The target is an MGMT family protein from Pseudomonas sp., possibly one domain of it. The binding site is an arginine-rich stretch of helices and neighbouring loops, and the binder is an antibody Fv.

Target sequence: MTEHPTACDDPPHPSPAEIRRTALYLTLHQVPQGKVVSYGELAAMAGLGRAARWVGRLLSQLPHDTTLPWHRVLGAGGRISLPAGTASGDEQRARLRAEGVTVSNNRVDIRRHGWRPIEHSG

Starting Fv: VH: QVQLVQSGAEVVKPGASVKVSCKASGYTDDSTEFHWVRQAPGQGLEWIGSIDYGKGETNYAQKFQGRATLTVDTSISTAYMELSRLRSDDTAVYYCTRIHYLPGEIEEVWGKGTTVTVSS VL: DIVMTQTPLSLSVTPGQPASISCKSSQSLVDEDGFTFLSWYLQKPGQSPQSLIYKVSSRSSGVPDRFSGSGSGTDFTLKISRVEAEDVGVYYCGQLNLYPPTFGSGTKVEIK

Structure prediction before any mutation:
Amino acid sequence: MTEHPTACDDPPHPSPAEIRRTALYLTLHQVPQGKVVSYGELAAMAGLGRAARWVGRLLSQLPHDTTLPWHRVLGAGGRISLPAGTASGDEQRARLRAEGVTVSNNRVDIRRHGWRPIEHSG
Amino acid sequence: QVQLVQSGAEVVKPGASVKVSCKASGYTDDSTEFHWVRQAPGQGLEWIGSIDYGKGETNYAQKFQGRATLTVDTSISTAYMELSRLRSDDTAVYYCTRIHYLPGEIEEVWGKGTTVTVSS
Amino acid sequence: DIVMTQTPLSLSVTPGQPASISCKSSQSLVDEDGFTFLSWYLQKPGQSPQSLIYKVSSRSSGVPDRFSGSGSGTDFTLKISRVEAEDVGVYYCGQLNLYPPTFGSGTKVEIK
């Protein structure tokens, strides 16, 4: 009987920042194709409380080759802040349109395309 | 490009208050911060405080806690700074800045400044 | 508070020559997510500051490619590969993400 030392084999404990970041990424990854959320909604869904600004800061750091669906994150009221004619702004609009999302006047209709996940207890 | 339009110059007496406005010329969302920074004559830049546009959460430099009040009016895309109990050493140019966090980038724009002169 | 120390405090440059400005912070500017939000600003005579560089090395929109930023941790550098007459003014480094935000004291650049 020999195996015992769990301290050497224990996974590292995530810091509070790592927990927040992971929760945000998992929540963002769950936003379905053809649906959109605001920065504030994403923060609330990830359990970040008043962290809409922090969501924006984190997304601003994403590498250009990220697989996270950043294009589904919009301003309040479904507004697209990235300017048309920029690489990122054109990419966001193209990806949304490819998912069947209508983009008009820098806005998405959040009544049609807003994501309202069903909350499951337990 | 977004522009910030600040209210005009103010001359006020010691003990008074001043409220400076900063209107963004474009769309502003909840991924936006406004910061207020002042520059006394011949001096560098001194941070006063910040406010997040969405929920209106504020932070203040300790020096300004209790004297500065930052607010936003989202209906007209305008940030405000009110500074009370003014003293002669509050004479400065007051700048607003807008930091807009976007996927893959950050956009930071400065207003042209509002000169506040505290004179007896 | 994080102290931002700029050197030199002033710099006289012959047009067409390079310029380099150092900014050193009293502690690491790396945030809890591993990112660094160090910015450079130019305040031309009689004007407000304008953003040149954000996130250490990213040029703000409209900023010529003769401006470049580099560095990590506590040591940062702004370089101008060829100084032009329009580059005259006071350069500031600043960090706006580790509370409270703080700025360097400035580097005055002038043409000789």
């Amino acid at each position: 009987m020999t195996e015992h030392p769990t301290a050497c084999d224990d996974p590292p404990h995530p810091s509070p920042a790592e927990i927040r970041r992971t929760a945000l990424y998992l929540t963002l990854h769950q936003v379905p194709q053809g649906k959109v959320v605001s920065y504030g909604e994403l923060a609330a869904m990830a359990g970040l409380g008043r962290a809409a600004r922090w969501v924006g800061r984190l997304l601003s750091q994403l590498p250009h080759d990220t697989t996270l669906p950043w294009h589904r994150v919009l301003g309040a009221g479904g507004r697209i802040s990235l300017p048309a004619g920029t690489a990122s702004g054109d990419e966001q609009r193209a990806r949304l349109r490819a998912e069947g999302v209508t983009v008009s006047n820098n806005r998405v209709d959040i009544r049609r395309h807003g994501w309202r996940p069903i909350e499951h207890s337990g | 490009q977004v522009q910030l339009v600040q209210s005009g110059a103010e001359v006020v007496k010691p003990g008074a208050s001043v409220k400076v406005s900063c209107k963004a010329s474009g769309y502003t969302d909840d991924s936006t911060e406004f910061h207020w920074v002042r520059q006394a004559p011949g001096q560098g830049l001194e941070w006063i405080g910040s406010i997040d546009y969405g929920k209106g959460e504020t932070n203040y430099a300790q020096k300004f806690q209790g004297r500065a009040t930052l607010t936003v009016d989202t209906s007209i895309s305008t940030a405000y700074m009110e500074l009370s109990r003014l003293r002669s050493d509050d004479t400065a140019v007051y700048y607003c800045t807008r930091i807009h966090y976007l996927p893959g980038e950050i956009e930071e724009v400065w207003g042209k400044g509002t000169t506040v002169t505290v004179s007896s | 508070d994080i102290v931002m120390t700029q050197t030199p405090l002033s710099l006289s440059v012959t047009p067409g020559q390079p310029a380099s400005i150092s900014c050193k912070s009293s502690q690491s500017l790396v945030d809890e997510d591993g990112f660094t939000f160090l910015s450079w600003y130019l305040q031309k005579p009689g004007q407000s500051p304008q953003s040149l560089i954000y996130k250490v090395s990213s040029r703000s929109s409209g900023v010529p490619d003769r401006f470049s930023g580099s560095g990590s941790g506590t040591d940062f550098t702004l370089k101008i590969s060829r100084v032009e007459a329009e580059d005259v003014g006071v350069y500031y480094c600043g960090q706006l993400n580790l509370y409270p935000p703080t700025f360097g004291s400035g580097t005055k650049v002038e043409i000789k």

Antibody residues are marked VH or VL and numbered sequentially along each chain; unmarked residues are the target's. All structures and outcomes here are computed predictions, untested by experiment. Each variant is built on, and compared with, the current lead, initially the starting Fv.

## Variant 1

VH Tyr27 to Arg and VH Glu33 to Ala, both in CDR-H1, leave predicted binding about the same. The tyrosine's hydrogen bond to the Ala76 backbone goes, and the arginine sits near the like charges of Arg79 and Arg107. Alanine gives up the Arg53 salt bridge. A new bridge from VL Glu32 to Arg50 may compensate, but the current lead stays.

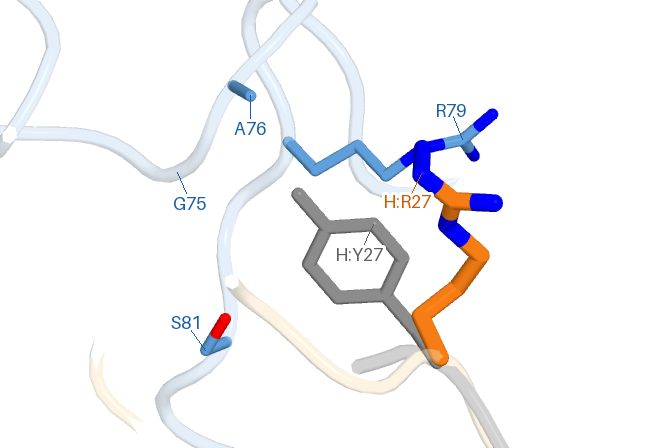
VH Tyr27 to Arg near Ala76, Arg79 and Ser81, with the old side chain gray, the new one orange and target residues blue. Throughout, dashed lines are the polar contacts of just the one model drawn; the description keeps to bonds found in a majority of the models.

## Variant 2

With VH Tyr27 to Phe, predicted binding is essentially unchanged. The ring still rests against Arg79 but loses Ser81 and the Ala76 hydrogen bond, so the hydroxyl seems dispensable.

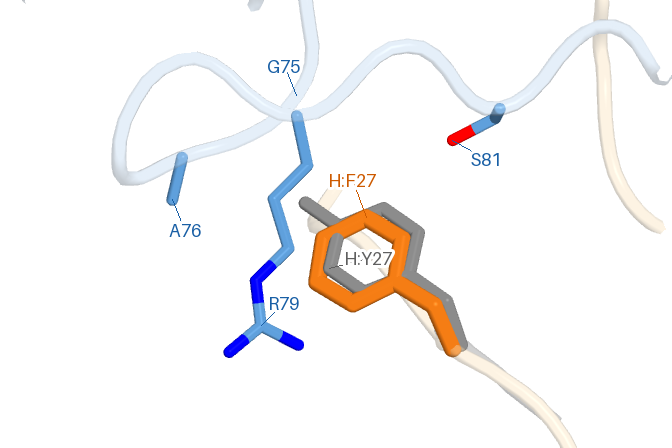
VH Tyr27 to Phe beside Ala76, Arg79 and Ser81.

## Variant 3

VH Glu57 to Tyr, in CDR-H2, is predicted to diminish binding sharply. The glutamate has no steady target contact, and the variant cannot be placed reliably, so contacts offer no explanation. Losing negative charge near Arg50 and Arg53 is one possibility.

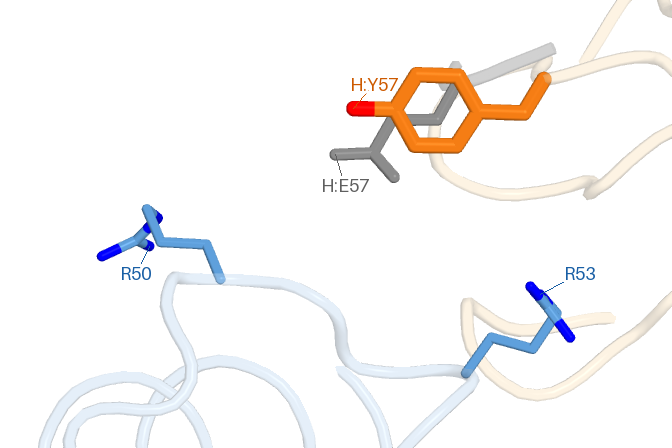
VH Glu57 to Tyr with Arg50 and Arg53.

## Variant 4

Changing VL Asn97 to Trp in CDR-L3 makes predicted binding much weaker. The asparagine only grazes Arg57, and the tryptophan yields no dependable model of the complex. Perhaps the large ring does not fit.

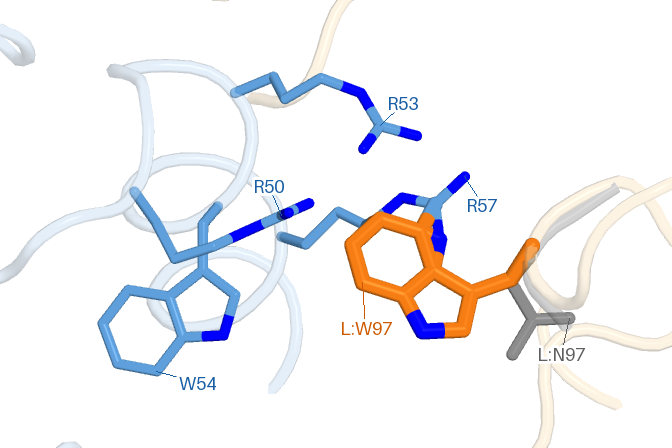
VL Asn97 to Trp near Arg53, Trp54 and Arg57.

## Variant 5

VH Glu33 to Asp is predicted to boost binding. Both acids lie against Arg53 and form a salt bridge with it, so the contacts do not explain the gain, though a shorter side chain may hold the charge with less freedom to move. This becomes the current lead.

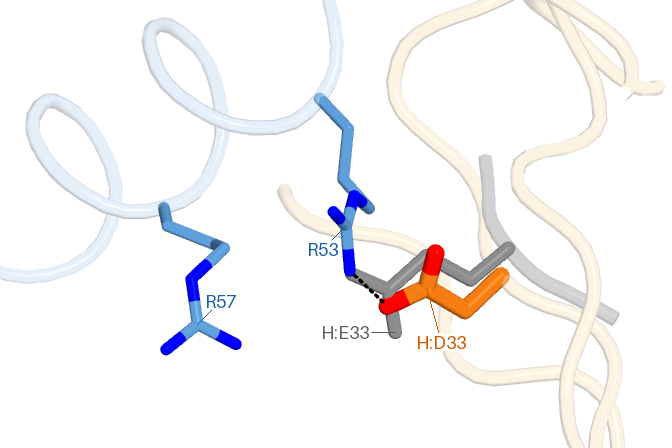
VH Glu33 to Asp with Arg53 and Arg57.

## Variant 6

For VH Pro103 to Glu, in CDR-H3, predicted binding is far weaker. Proline nestles against Trp70 and Leu82, while the glutamate variant has no trustworthy placement. A charge probably suits this hydrophobic patch poorly, and the loop may miss proline's rigidity.

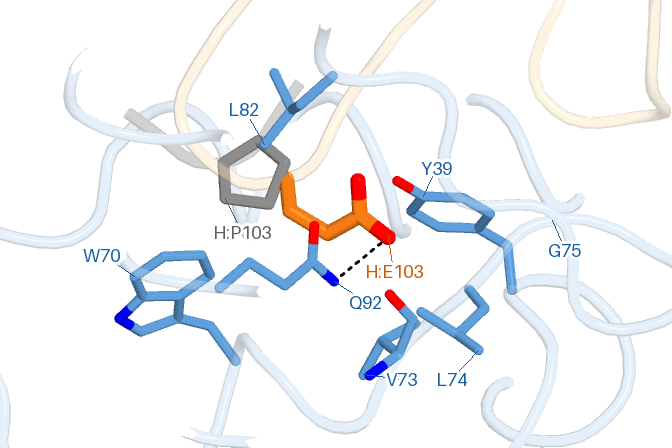
VH Pro103 to Glu near Trp70, Val73 and Leu82.

## Variant 7

Together, VH Tyr27 to Thr and VH Pro103 to Leu give weaker predicted binding. Threonine hydrogen-bonds to Arg79 but lets go of Ser81. Leucine keeps Trp70 and Leu82 and adds Tyr39, Leu59 and Val73. Losing proline's constraint might outweigh that extra contact, although neither change is tested alone.

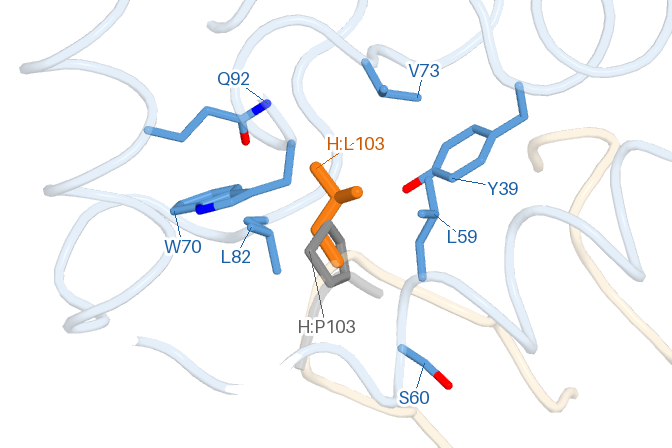
VH Pro103 to Leu among Tyr39, Leu59, Trp70, Val73 and Leu82.

## Variant 8

Predicted binding is much stronger with VH Ser31 to Asn in CDR-H1. Like serine, asparagine sits against Tyr39. Elsewhere, VL Asp33 gains packing with Arg21 and VL Lys55 with Gln61, hinting that the whole Fv settles differently; the local contact alone does not explain so large a gain. The change joins the current lead.

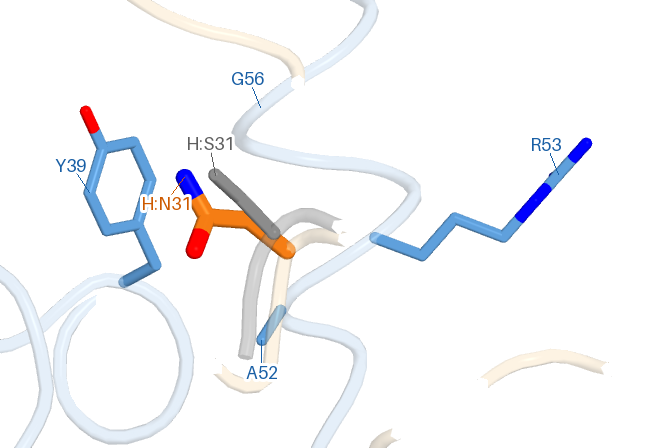
VH Ser31 to Asn beside Tyr39, Ala52 and Arg53.

## Variant 9

VH Tyr101 to Trp plus VH Glu107 to Tyr, both in CDR-H3, is predicted to diminish binding. Tryptophan keeps Gly56 and Arg57 but loses Arg53, while the new tyrosine reaches Pro83, where glutamate had no steady contact. VH Glu105 also leaves Leu82 and VH Ile106 leaves Ser60, suggesting that one or both larger rings displace the loop.

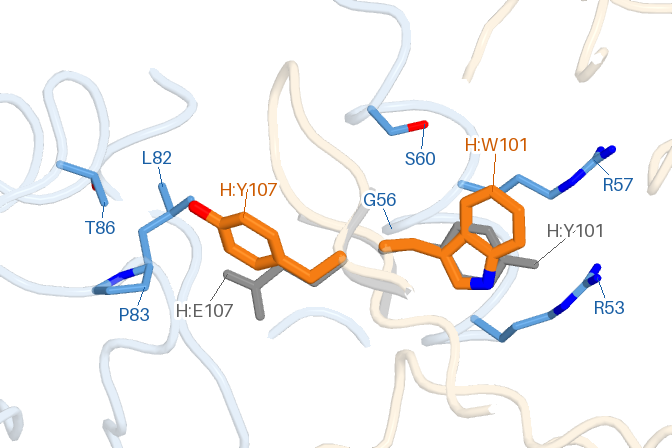
VH Tyr101 to Trp and VH Glu107 to Tyr with Arg53, Gly56, Arg57 and Pro83.

## Variant 10

VL Asn97 to Asp makes little difference to predicted binding. In the current lead the asparagine hydrogen-bonds to Arg57, and aspartate turns this into a salt bridge. Either small polar residue seems adequate, and asparagine stays.

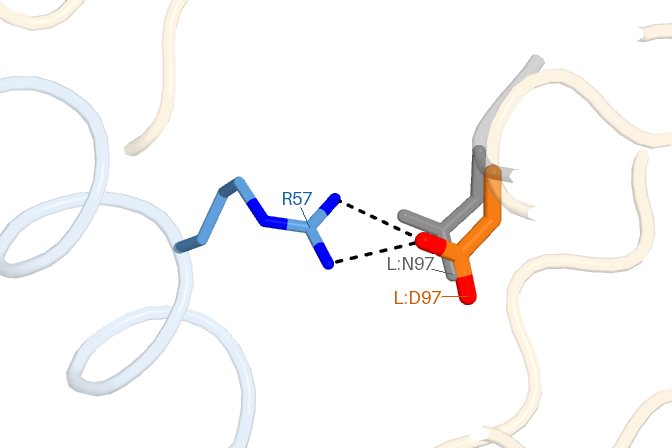
VL Asn97 to Asp beside Arg57.

## Variant 11

After VH Tyr101 to Ile, predicted binding is much weaker. Tyrosine lies across Arg53, Gly56 and Arg57, whereas the isoleucine variant cannot be positioned with confidence. A flat ring probably suits this helix face better than a branched aliphatic group.

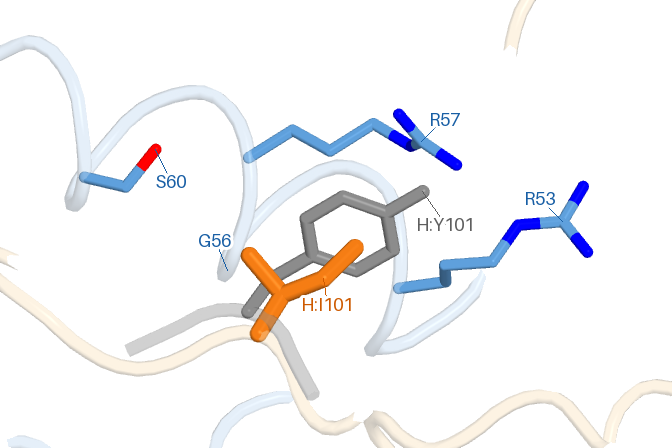
VH Tyr101 to Ile facing Arg53, Gly56 and Arg57.

## Variant 12

VH Leu102 to Tyr, in CDR-H3, results in weaker predicted binding. Tyrosine keeps leucine's contact with Leu82 and adds Ser81, but VL Lys55 loses its packing against Gln61. The extra bulk may nudge the Fv out of position.

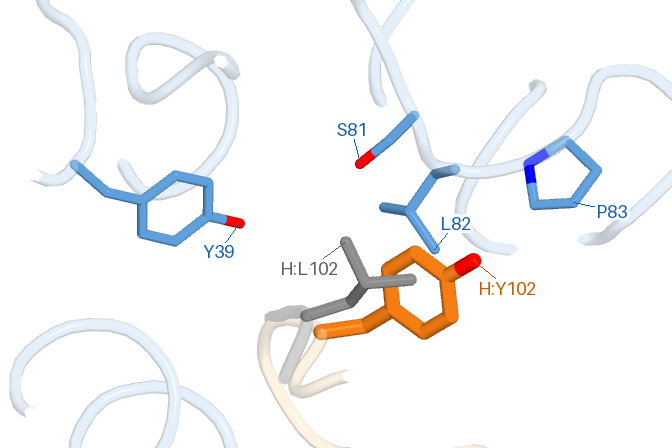
VH Leu102 to Tyr near Ser81, Leu82 and Pro83.

## Variant 13

Combining VH Tyr27 to Leu with VL Asp31 to Pro, in CDR-L1, is predicted to diminish binding. Leucine preserves the Arg79 contact. Proline removes the salt bridge to Arg57, and nearby VL Asp33 loses its bridge to Arg21. Disruption of CDR-L1 looks the likelier cause, but the pair cannot settle that.

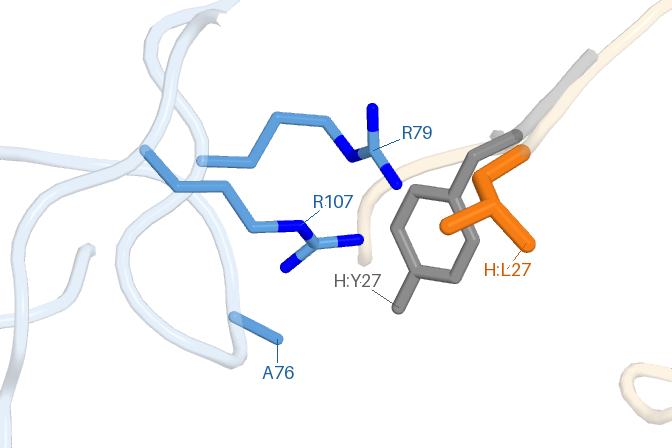
VH Tyr27 to Leu with Ala76, Arg79 and Arg107.

## Variant 14

Predicted binding holds roughly level with VL Phe37 to Leu in CDR-L1. The ring's contacts with Arg57 and Gln61 disappear, while the VL Glu32 backbone gains a hydrogen bond to Arg21. The ring seems nonessential, though the current lead keeps it.

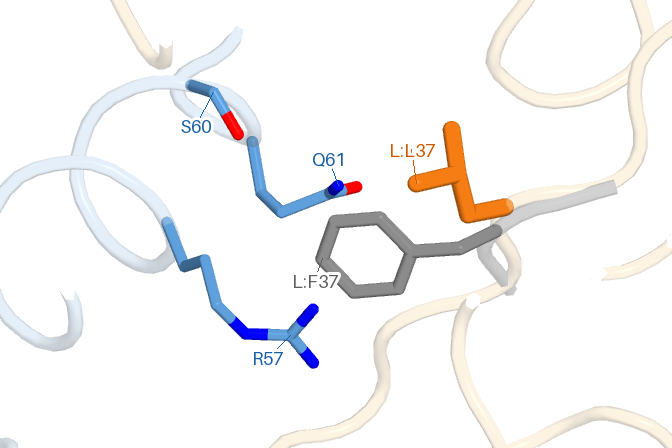
VL Phe37 to Leu near Arg57 and Gln61.

## Variant 15

VH Gly104 to Phe in CDR-H3, together with VL Phe37 to Tyr, makes predicted binding stronger. The new phenylalanine retains glycine's backbone hydrogen bond to Leu59 and adds a ring against Leu62, Pro63, His64, Thr66 and Trp70. Tyrosine touches Arg57 and Gln61 as its predecessor did. The added packing is the more plausible source of the gain, though neither change is isolated. Both enter the current lead.

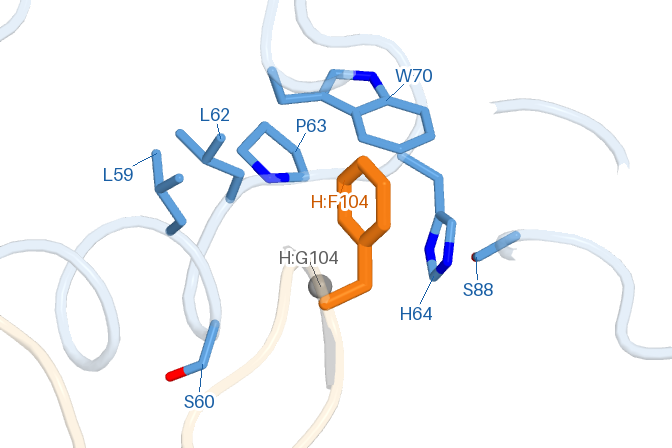
VH Gly104 to Phe among Leu59, Leu62, Pro63, His64 and Trp70.

## Variant 16

VL Tyr37 to Glu leaves predicted binding about where it is. Ring packing gives way to a salt bridge with Arg57 and a hydrogen bond to Gln61, apparently an even trade. Tyrosine is retained.

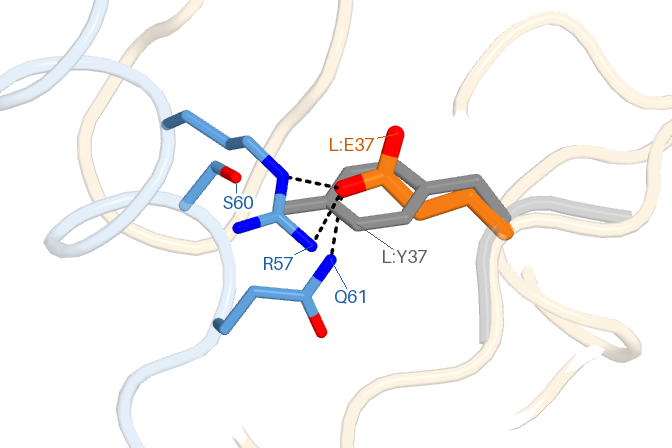
VL Tyr37 to Glu beside Arg57 and Gln61.

## Variant 17

Pairing VH Tyr101 to Ile with VL Tyr37 to Lys is predicted to diminish binding greatly. Isoleucine touches Gly56 and Arg57 but misses Arg53, and VH Asp52 loses Arg53 too. Lysine replaces the ring's packing with a positive charge close to Arg57. Repulsion is plausible, but the isoleucine alone already brings a large predicted loss in variant 11.

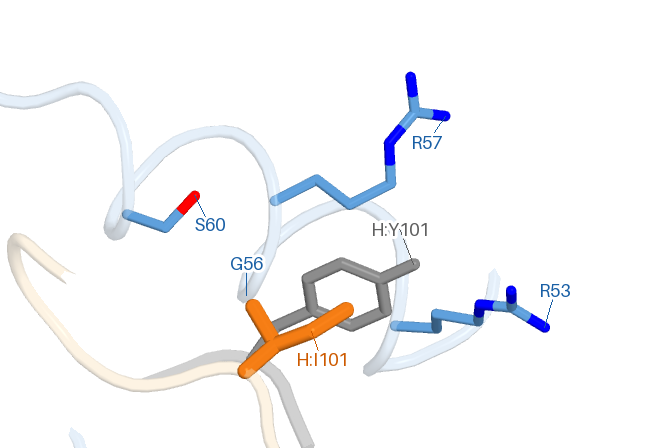
VH Tyr101 to Ile with Arg53, Gly56, Arg57 and Ser60.

## The resulting design

Variant 15 is the best overall, with a confidently modelled interface and much stronger predicted binding than the start. It carries VH Ser31 to Asn, VH Glu33 to Asp, VH Gly104 to Phe and VL Phe37 to Tyr.

Final Fv: VH: QVQLVQSGAEVVKPGASVKVSCKASGYTDDNTDFHWVRQAPGQGLEWIGSIDYGKGETNYAQKFQGRATLTVDTSISTAYMELSRLRSDDTAVYYCTRIHYLPFEIEEVWGKGTTVTVSS VL: DIVMTQTPLSLSVTPGQPASISCKSSQSLVDEDGFTYLSWYLQKPGQSPQSLIYKVSSRSSGVPDRFSGSGSGTDFTLKISRVEAEDVGVYYCGQLNLYPPTFGSGTKVEIK

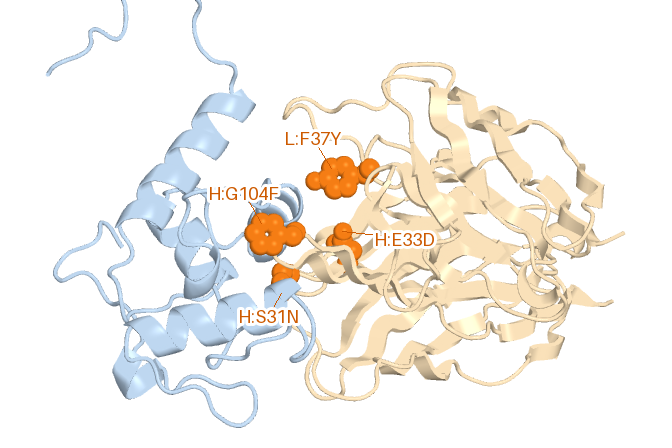
The final complex, with the target pale blue, the binder pale orange and side chains that differ from the start as orange spheres.

## What this target wants

The predictions favor acidic and polar residues facing the arginines: VH Asp33 at Arg53, VL Glu32 at Arg20, VL Asp33 at Arg21, and Asn or Asp at VL 97 beside Arg57. Next to Tyr39, VH 31 does much better as Asn than Ser.

In CDR-H3, they favor Tyr at VH 101 across the helix, Leu at VH 102 against Leu82, and Pro at VH 103 against Trp70. Phe at VH 104, filling the space by Leu62 and His64, belongs to the best combination.

VH 27 and VL 37 look more forgiving, with the former accepting Tyr or Phe and the latter Phe, Tyr, Leu or Glu. The predictions argue against a charge at VH 103, Ile at VH 101, and large rings at VH 57, VH 102 or VL 97. More tentatively, they discourage Pro at VL 31 and Lys beside Arg57. Extra contacts alone do not guarantee stronger predicted binding.